Designing a helical minibinder against an anti-sigma factor antagonist

The site on this anti-sigma factor antagonist, from the Bacteroidota/Chlorobiota group, mixes nonpolar patches with exposed backbone, small polar side chains and basic residues. A binder has to cover the greasy surface without leaving the polar groups short of partners.

Target sequence: MEINKKLREGITVIELSGRCEIQDYDNLNEHLNLIVESGEKELILDLSSLHFINSAGLRALIVTVQKMSGAGGRVVFCCVNETIEKLFSITGYAPILQRFDSIEAASAHLKS

The starting binder has 67 residues: GLDELREFLEQKKESDPKYADLAAKMLEKLEDVDDGDPFEIVEFFDEMMFDEDFDELFALLQEYLAQ

This is the structural model for those sequences.
């Protein structure tokens, strides 16, 4: 899995590409923890190129949402595919994971 | 929702010896989960995400959902 950090209109974006498998957990968790520790208040998780996520990877995302919320910040997702949307739904996490159809909509939401 | 999960687990219980015991255990735990109570659904999966054997079944579930 590739993890890319970039800036969009002053907002940090973490882009996940490919498949999040067991060997990807440490790298994913390190990137996300650095964002939380940096004191950033807004994060976009762009899943447009993410095709698979294992249980450990999903936990890392959920824990990051919870940690950011506890610090007074916000995490939003964009471009989640149908399979991963079903996964969010069937696991019961969908109500706490704010999602947008595009990075533009996610960015606009965070700037309002 | 959980009806699709139950169908998947029944298939694994009946046809996949590697996962049959885990699938049966999960089906048994799901008997006590109220489909109309989102907190019970979240609690079920939150517990199972700590289970190392579940990780492999979770990957198969995702393949099933992709069909």
């Amino acid at each position: 899995m590739e993890i890319n950090k970039k800036l969009r209109e002053g907002i940090t974006v973490i882009e996940l590409s490919g498949r999040c498998e067991i060997q990807d957990y440490d790298n994913l968790n390190e990137h996300l923890n650095l964002i939380v520790e940096s004191g950033e208040k807004e994060l976009i998780l762009d899943l447009s190129s993410l095709h698979f996520i294992n249980s450990a990877g999903l936990r890392a995302l959920i824990v990051t949402v919870q940690k950011m919320s506890g610090a007074g910040g916000r995490v939003v997702f964009c471009c989640v595919n149908e399979t991963i949307e079903k996964l969010f739904s069937i696991t019961g996490y969908a109500p706490i994971l704010q999602r947008f159809d595009s990075i533009e909509a996610a960015s606009a939401h965070l700037k309002s | 929702g959980l009806d699709e999960l139950r169908e998947f687990l029944e298939q694994k219980k009946e046809s996949d010896p590697k996962y049959a015991d885990l699938a049966a255990k999960m089906l048994e735990k799901l008997e006590d989960v109220d489909d109309g109570d989102p907190f019970e659904i979240v609690e079920f999966f939150d517990e199972m995400m700590f289970d190392e054997d579940f990780d492999e079944l979770f990957a198969l579930l995702q393949e099933y959902l992709a069909q």

All structures and outcomes here are computed predictions, not laboratory measurements. Each candidate is built on, and compared with, the best design so far. Residues belong to the binder unless marked as the target's.

1. Leu2→Tyr + Phe58→Ala. Leu2, near the N-terminus, grazes target Ile90, while Phe58 in helix 4 lies against target Asn54, Ser55, Leu58 and Leu87. The pair is predicted to be strongly destabilizing for binding, and no reliable pose emerges. Removing the central ring probably leaves a cavity, though the tyrosine may share the blame.

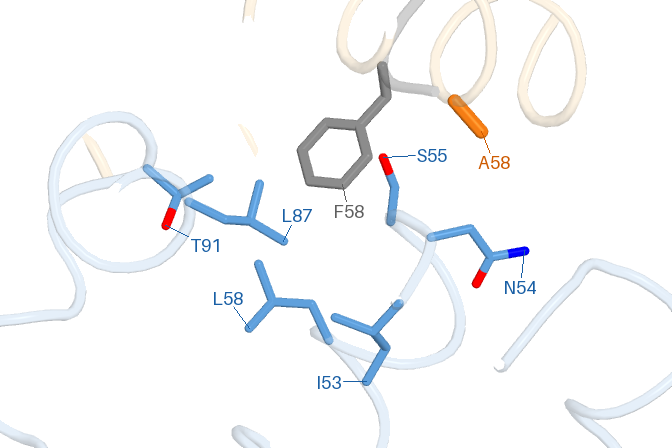
Phe58→Ala near target Asn54, Ser55, Leu58 and Leu87, with the old side chain gray, the new one orange and target residues blue. The close-ups each come from a single predicted structure, whose polar contacts are dashed; the text goes by what most predictions agree on, which may be fewer bonds.

2. Phe50→Asp. This helix 3 ring rests on target Arg59. The predicted effect on affinity is beneficial, and the mutation is kept. Asp50 makes no persistent contact. Phe58 gains target Thr91, but Asp46 loses its hydrogen bond to target Tyr93, and Met49 leaves target Leu58 and Tyr93. These contacts do not explain the gain; an acid may simply suit the arginine's surroundings.

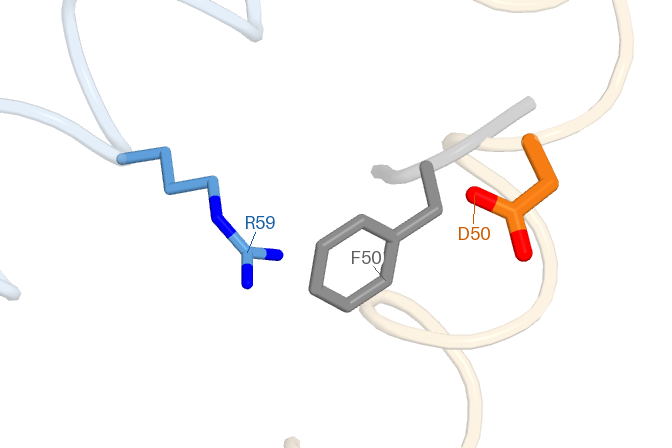
Phe50→Asp beside target Arg59.

3. Val42→Met + Ala59→His. Val42 in helix 3 touches target Gly92 and Tyr93, and Ala59 in helix 4 touches target Phe52. Predicted binding stays about level, and neither is adopted. Both keep their partners and methionine also reaches target Ile96, so extra bulk seems tolerated but unrewarded.

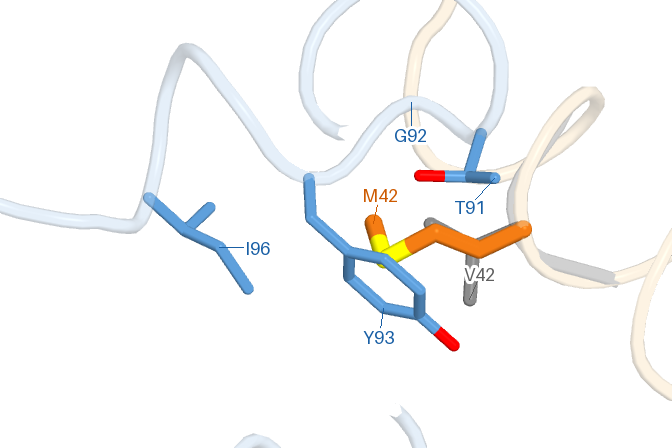
Val42→Met with target Thr91, Gly92, Tyr93 and Ile96.

4. Leu61→Tyr + Gln62→Val. In helix 4, Leu61 skims target Ile90, while Gln62 lies on target Phe52 and Leu87 and hydrogen-bonds to the backbone of target Ile53. Modelled binding deteriorates sharply, leaving no trustworthy pose. Valine cannot make that hydrogen bond and tyrosine may crowd its neighbors; either could be responsible.

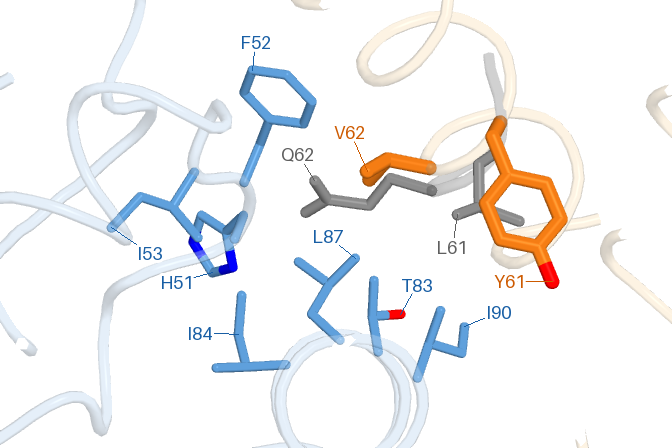
Leu61→Tyr + Gln62→Val near target Phe52, Ile53, Leu87 and Ile90.

5. Asp55→Asn. This helix 4 carboxylate hydrogen-bonds to both the side chain and backbone of target Ser55. The candidate is predicted to be a worse binder. Asparagine keeps only the side-chain bond. Phe54 loses target Ser55 and Phe58 loses target Thr91, although Asp50 gains a salt bridge to target Arg59. The site probably wants both accepting oxygens of the carboxylate.

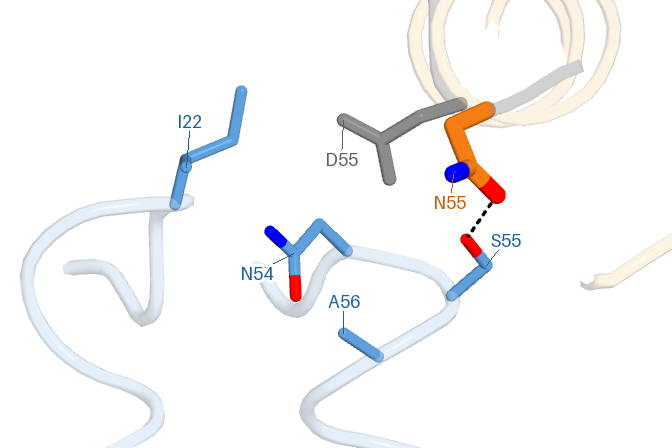
Asp55→Asn with target Asn54, Ser55 and Ala56.

6. Phe39→Lys + Asp55→Asn. Phe39 in helix 3 has no regular target partner, and Asp55 holds target Ser55 as before. The candidate is expected to engage the target less strongly. Lys39 finds no partner, and both the backbone bond and Phe54's contact with target Ser55 disappear again. The asparagine alone could account for this.

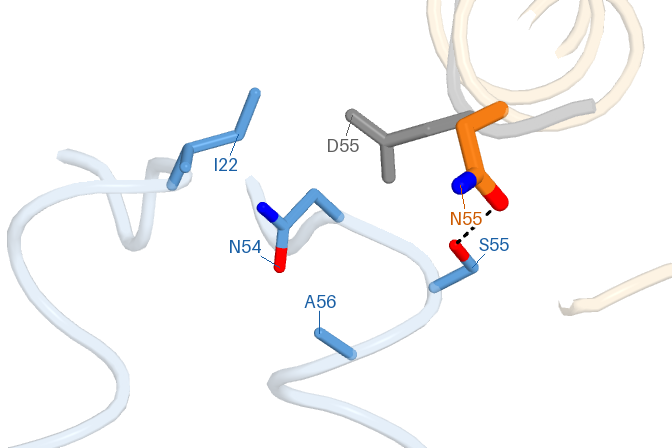
Asp55→Asn near target Ile22, Asn54, Ser55 and Ala56.

7. Gly1→Ala + Glu4→Asn. Gly1 brushes target Ile90, and Glu4 in helix 1 forms a salt bridge with target Lys86. The change is computed to destabilize binding. Both new residues merely graze target Ile90, with alanine also near target Ser89, while Leu61 settles onto that isoleucine. The lost charge pair is the likeliest cost, though it is not tested alone.

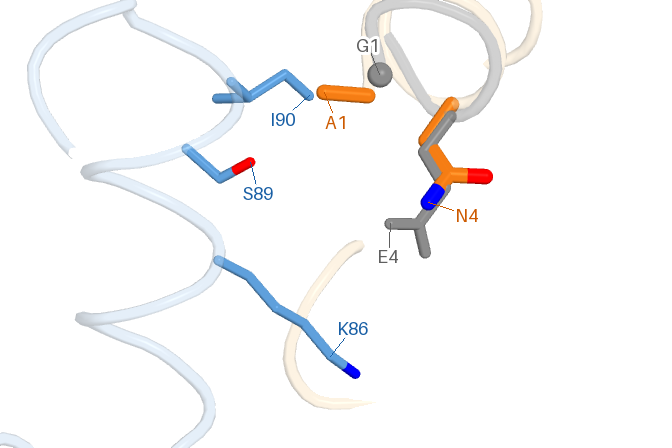
Gly1→Ala + Glu4→Asn with target Lys86, Ser89 and Ile90.

8. Phe45→Leu + Ala59→Ser. Phe45 in helix 3 covers target Ile90 and Thr91, and Ala59 meets target Phe52. The predicted effect on affinity is severely detrimental. Serine keeps its partner, but leucine contacts target Tyr93 instead. Val42 loses target Gly92 and Phe58 loses target Thr91, while new contacts form elsewhere, including Pro38 with target Ile96. This suggests the binder shifts without the ring to seat it.

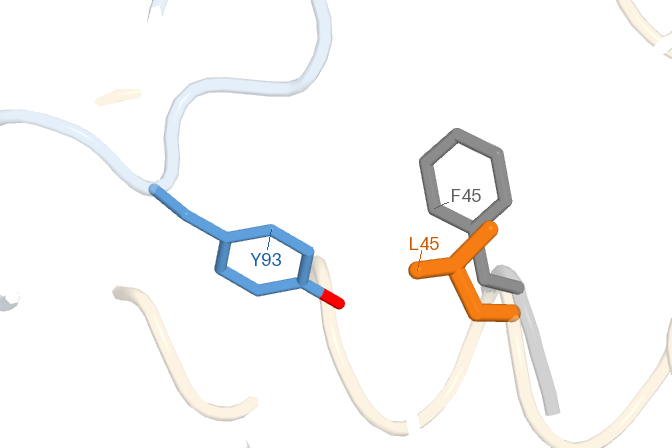
Phe45→Leu beside target Tyr93, with the old binder laid onto the new pose.

9. Glu4→Tyr + Phe45→Tyr. The original residues supply the salt bridge to target Lys86 and the cover over target Ile90 and Thr91. Predicted binding falls steeply. Tyr4 only skims target Ile90, and Tyr45 retains just target Thr91, with Leu61 moving onto the isoleucine. A hydroxyl may fit this snug patch poorly, but the salt bridge vanishes at the same time.

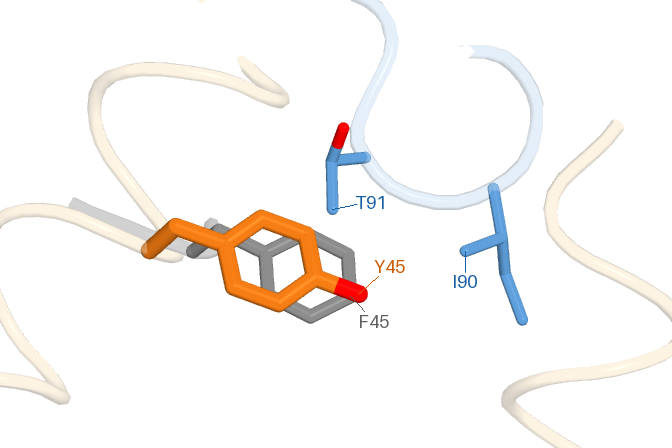
Phe45→Tyr with target Ile90 and Thr91.

10. Val42→Ser + Met49→Phe. Val42 sits on target Gly92 and Tyr93, and Met49, further along helix 3, now touches only target Arg59. Modelled binding improves, and both are carried forward. Serine keeps valine's partners, while phenylalanine spans target Ser55 and Arg59. Asp46 returns to target Tyr93, Asp50 replaces it in a salt bridge with target Arg59, and Asp55 adds a hydrogen bond to target Asn54, although Phe58 loses target Thr91. The pair may seat the helix better for polar pairing; neither can be credited alone.

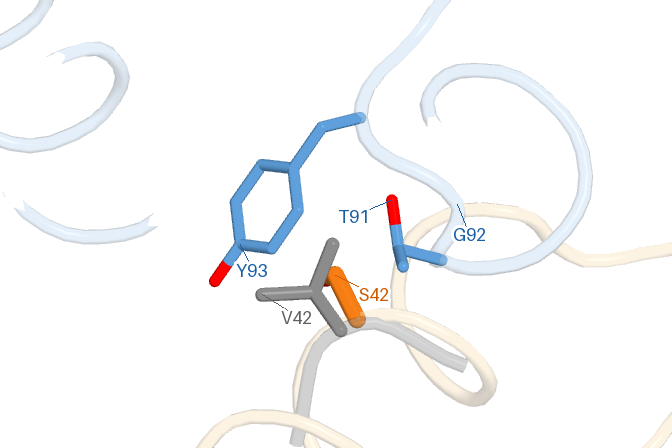
Val42→Ser with target Thr91, Gly92 and Tyr93.

11. Gly1→His + Leu5→Val. Gly1 lightly touches target Ile90, and Leu5 in helix 1 rests against it. The prediction is a worse binder. Histidine hydrogen-bonds to target Ser89, valine stays on target Ile90, and Leu61 joins it. The contacts offer no clear explanation, though valine is shorter and a poorer helix former than leucine.

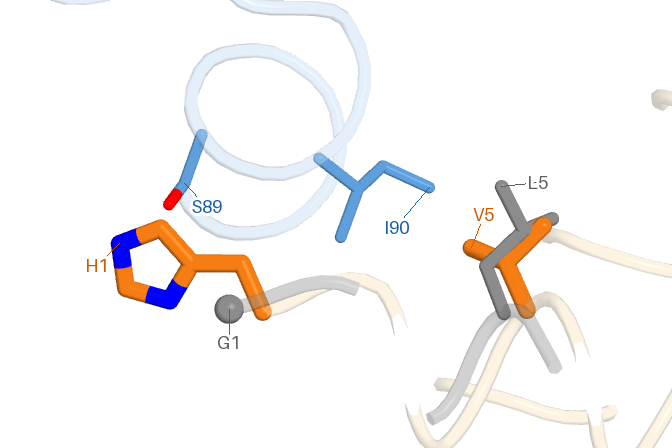
Gly1→His + Leu5→Val with target Ser89 and Ile90.

12. Ile41→Val + Ala59→Gly. Ile41 in helix 3 lies on target Thr91 and Gly92, and Ala59 on target Phe52. The candidate is predicted to engage the target more strongly and becomes the best design so far. Valine keeps both partners, while glycine hardly reaches the phenylalanine. Leu2 now rests on target Ile90, Phe58 regains target Thr91, and Asp55 hydrogen-bonds to the backbone of target Ala56. Trimming one or both side chains may permit a closer fit.

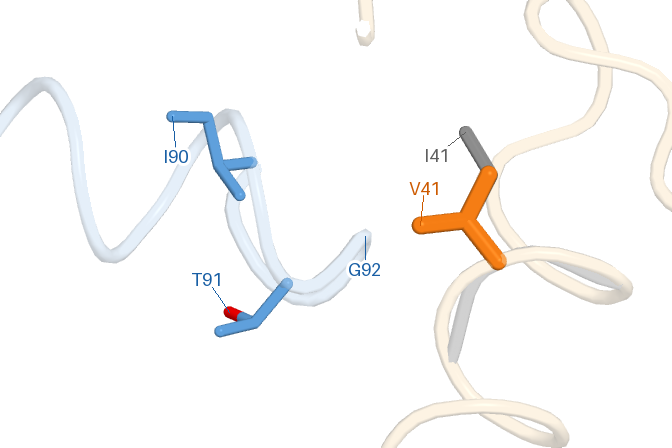
Ile41→Val with target Ile90, Thr91 and Gly92.

13. Glu10→Asn + Pro38→Ser. Glu10 in helix 1 has no lasting target contact, and Pro38 in helix 3 meets target Gly92 and Pro95. The pair is computed to be roughly neutral for binding and is set aside. Asn10 stays uninvolved, and serine preserves both contacts, apparently being a similar enough size.

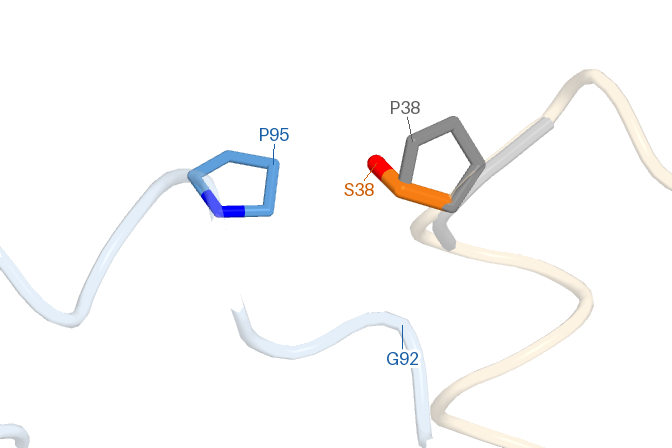
Pro38→Ser with target Gly92 and Pro95.

14. Arg6→Lys + Pro38→Ser. Arg6 in helix 1 has no steady partner on the target, while Pro38 touches target Gly92 and Pro95. Little effect on affinity is expected, and neither is kept. Lysine conserves the charge without engaging the target, and serine again inherits proline's contacts.

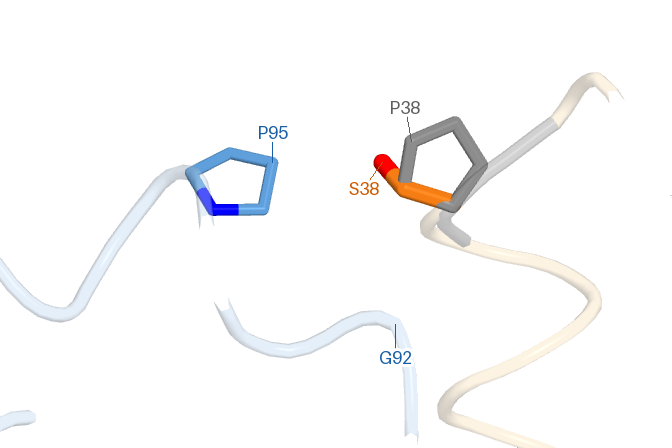
Pro38→Ser beside target Gly92 and Pro95.

15. Pro38→Ser. Here the proline against target Gly92 and Pro95 changes alone. Predicted binding stays put, so proline remains. Serine holds both contacts, though Phe58 slips off target Thr91. The proline ring seems dispensable here.

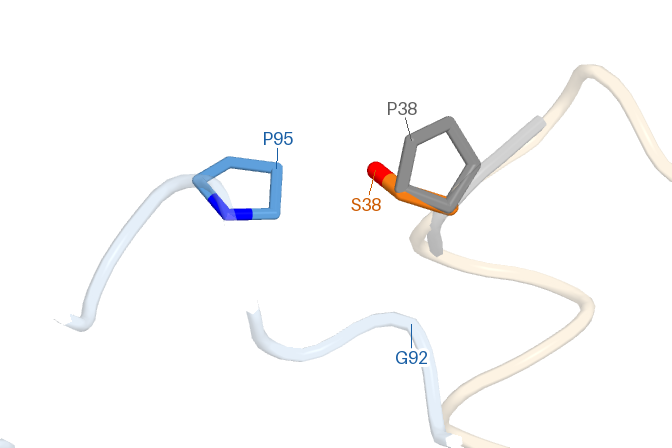
Pro38→Ser alone, with target Gly92 and Pro95.

16. Leu60→Lys. This helix 4 leucine makes no sustained target contact. Modelled binding is essentially unchanged, and the mutation is not adopted. Lysine finds no partner either, presumably because the position points away from the interface.

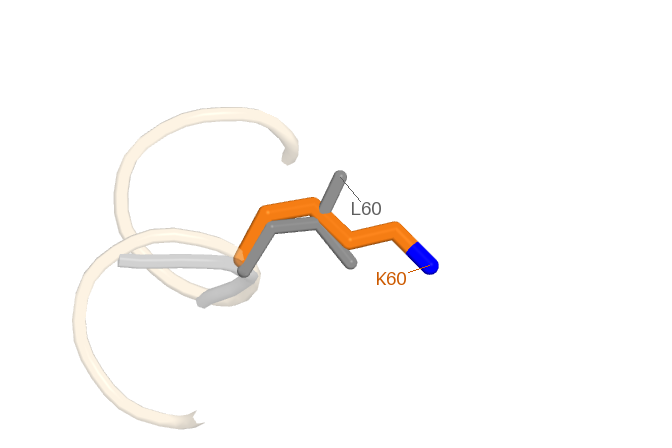
Leu60→Lys, with no target residue close enough to draw.

The best design overall is candidate 12, carrying Ile41→Val + Ser42 in place of valine, together with Met49→Phe + Phe50→Asp + Ala59→Gly. It has a confidently modelled interface and is predicted to bind far better than the start.

Final sequence: GLDELREFLEQKKESDPKYADLAAKMLEKLEDVDDGDPFEVSEFFDEMFDDEDFDELFGLLQEYLAQ

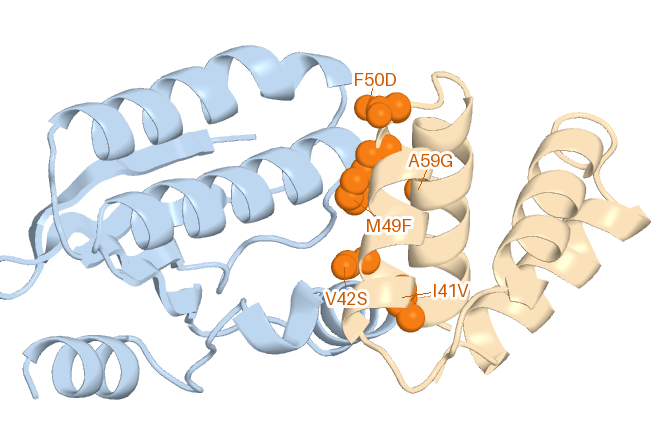
The final complex, with the target pale blue, the binder pale orange and side chains that differ from the start as orange spheres.

For this target, the predictions favor a nonpolar core of Phe45 over target Ile90 and Thr91 and Phe58 against target Leu58 and Leu87, with Leu2, Leu5 and Leu65 around target Ile90. Phe49 extends the cover across target Ser55, Arg59 and Ile62.

They also favor specific polar partners: Asp55 at target Asn54, Ser55 and Ala56, Gln62 at the backbone of target Ile53, Asp46 at target Tyr93, and the acids Glu4 and Asp50 opposite target Lys86 and Arg59. Small residues do well at binder positions 41, 42 and 59, although those were changed only in pairs, and positions 38 and 60 accept the substitutions tried.

The clearest thing to avoid is swapping Asp55 for its amide. Candidates that replace Phe45, Phe58 or Gln62 all fare much worse in the predictions, and those that remove Glu4 or shorten Leu5 also decline, though each of these carries a second mutation.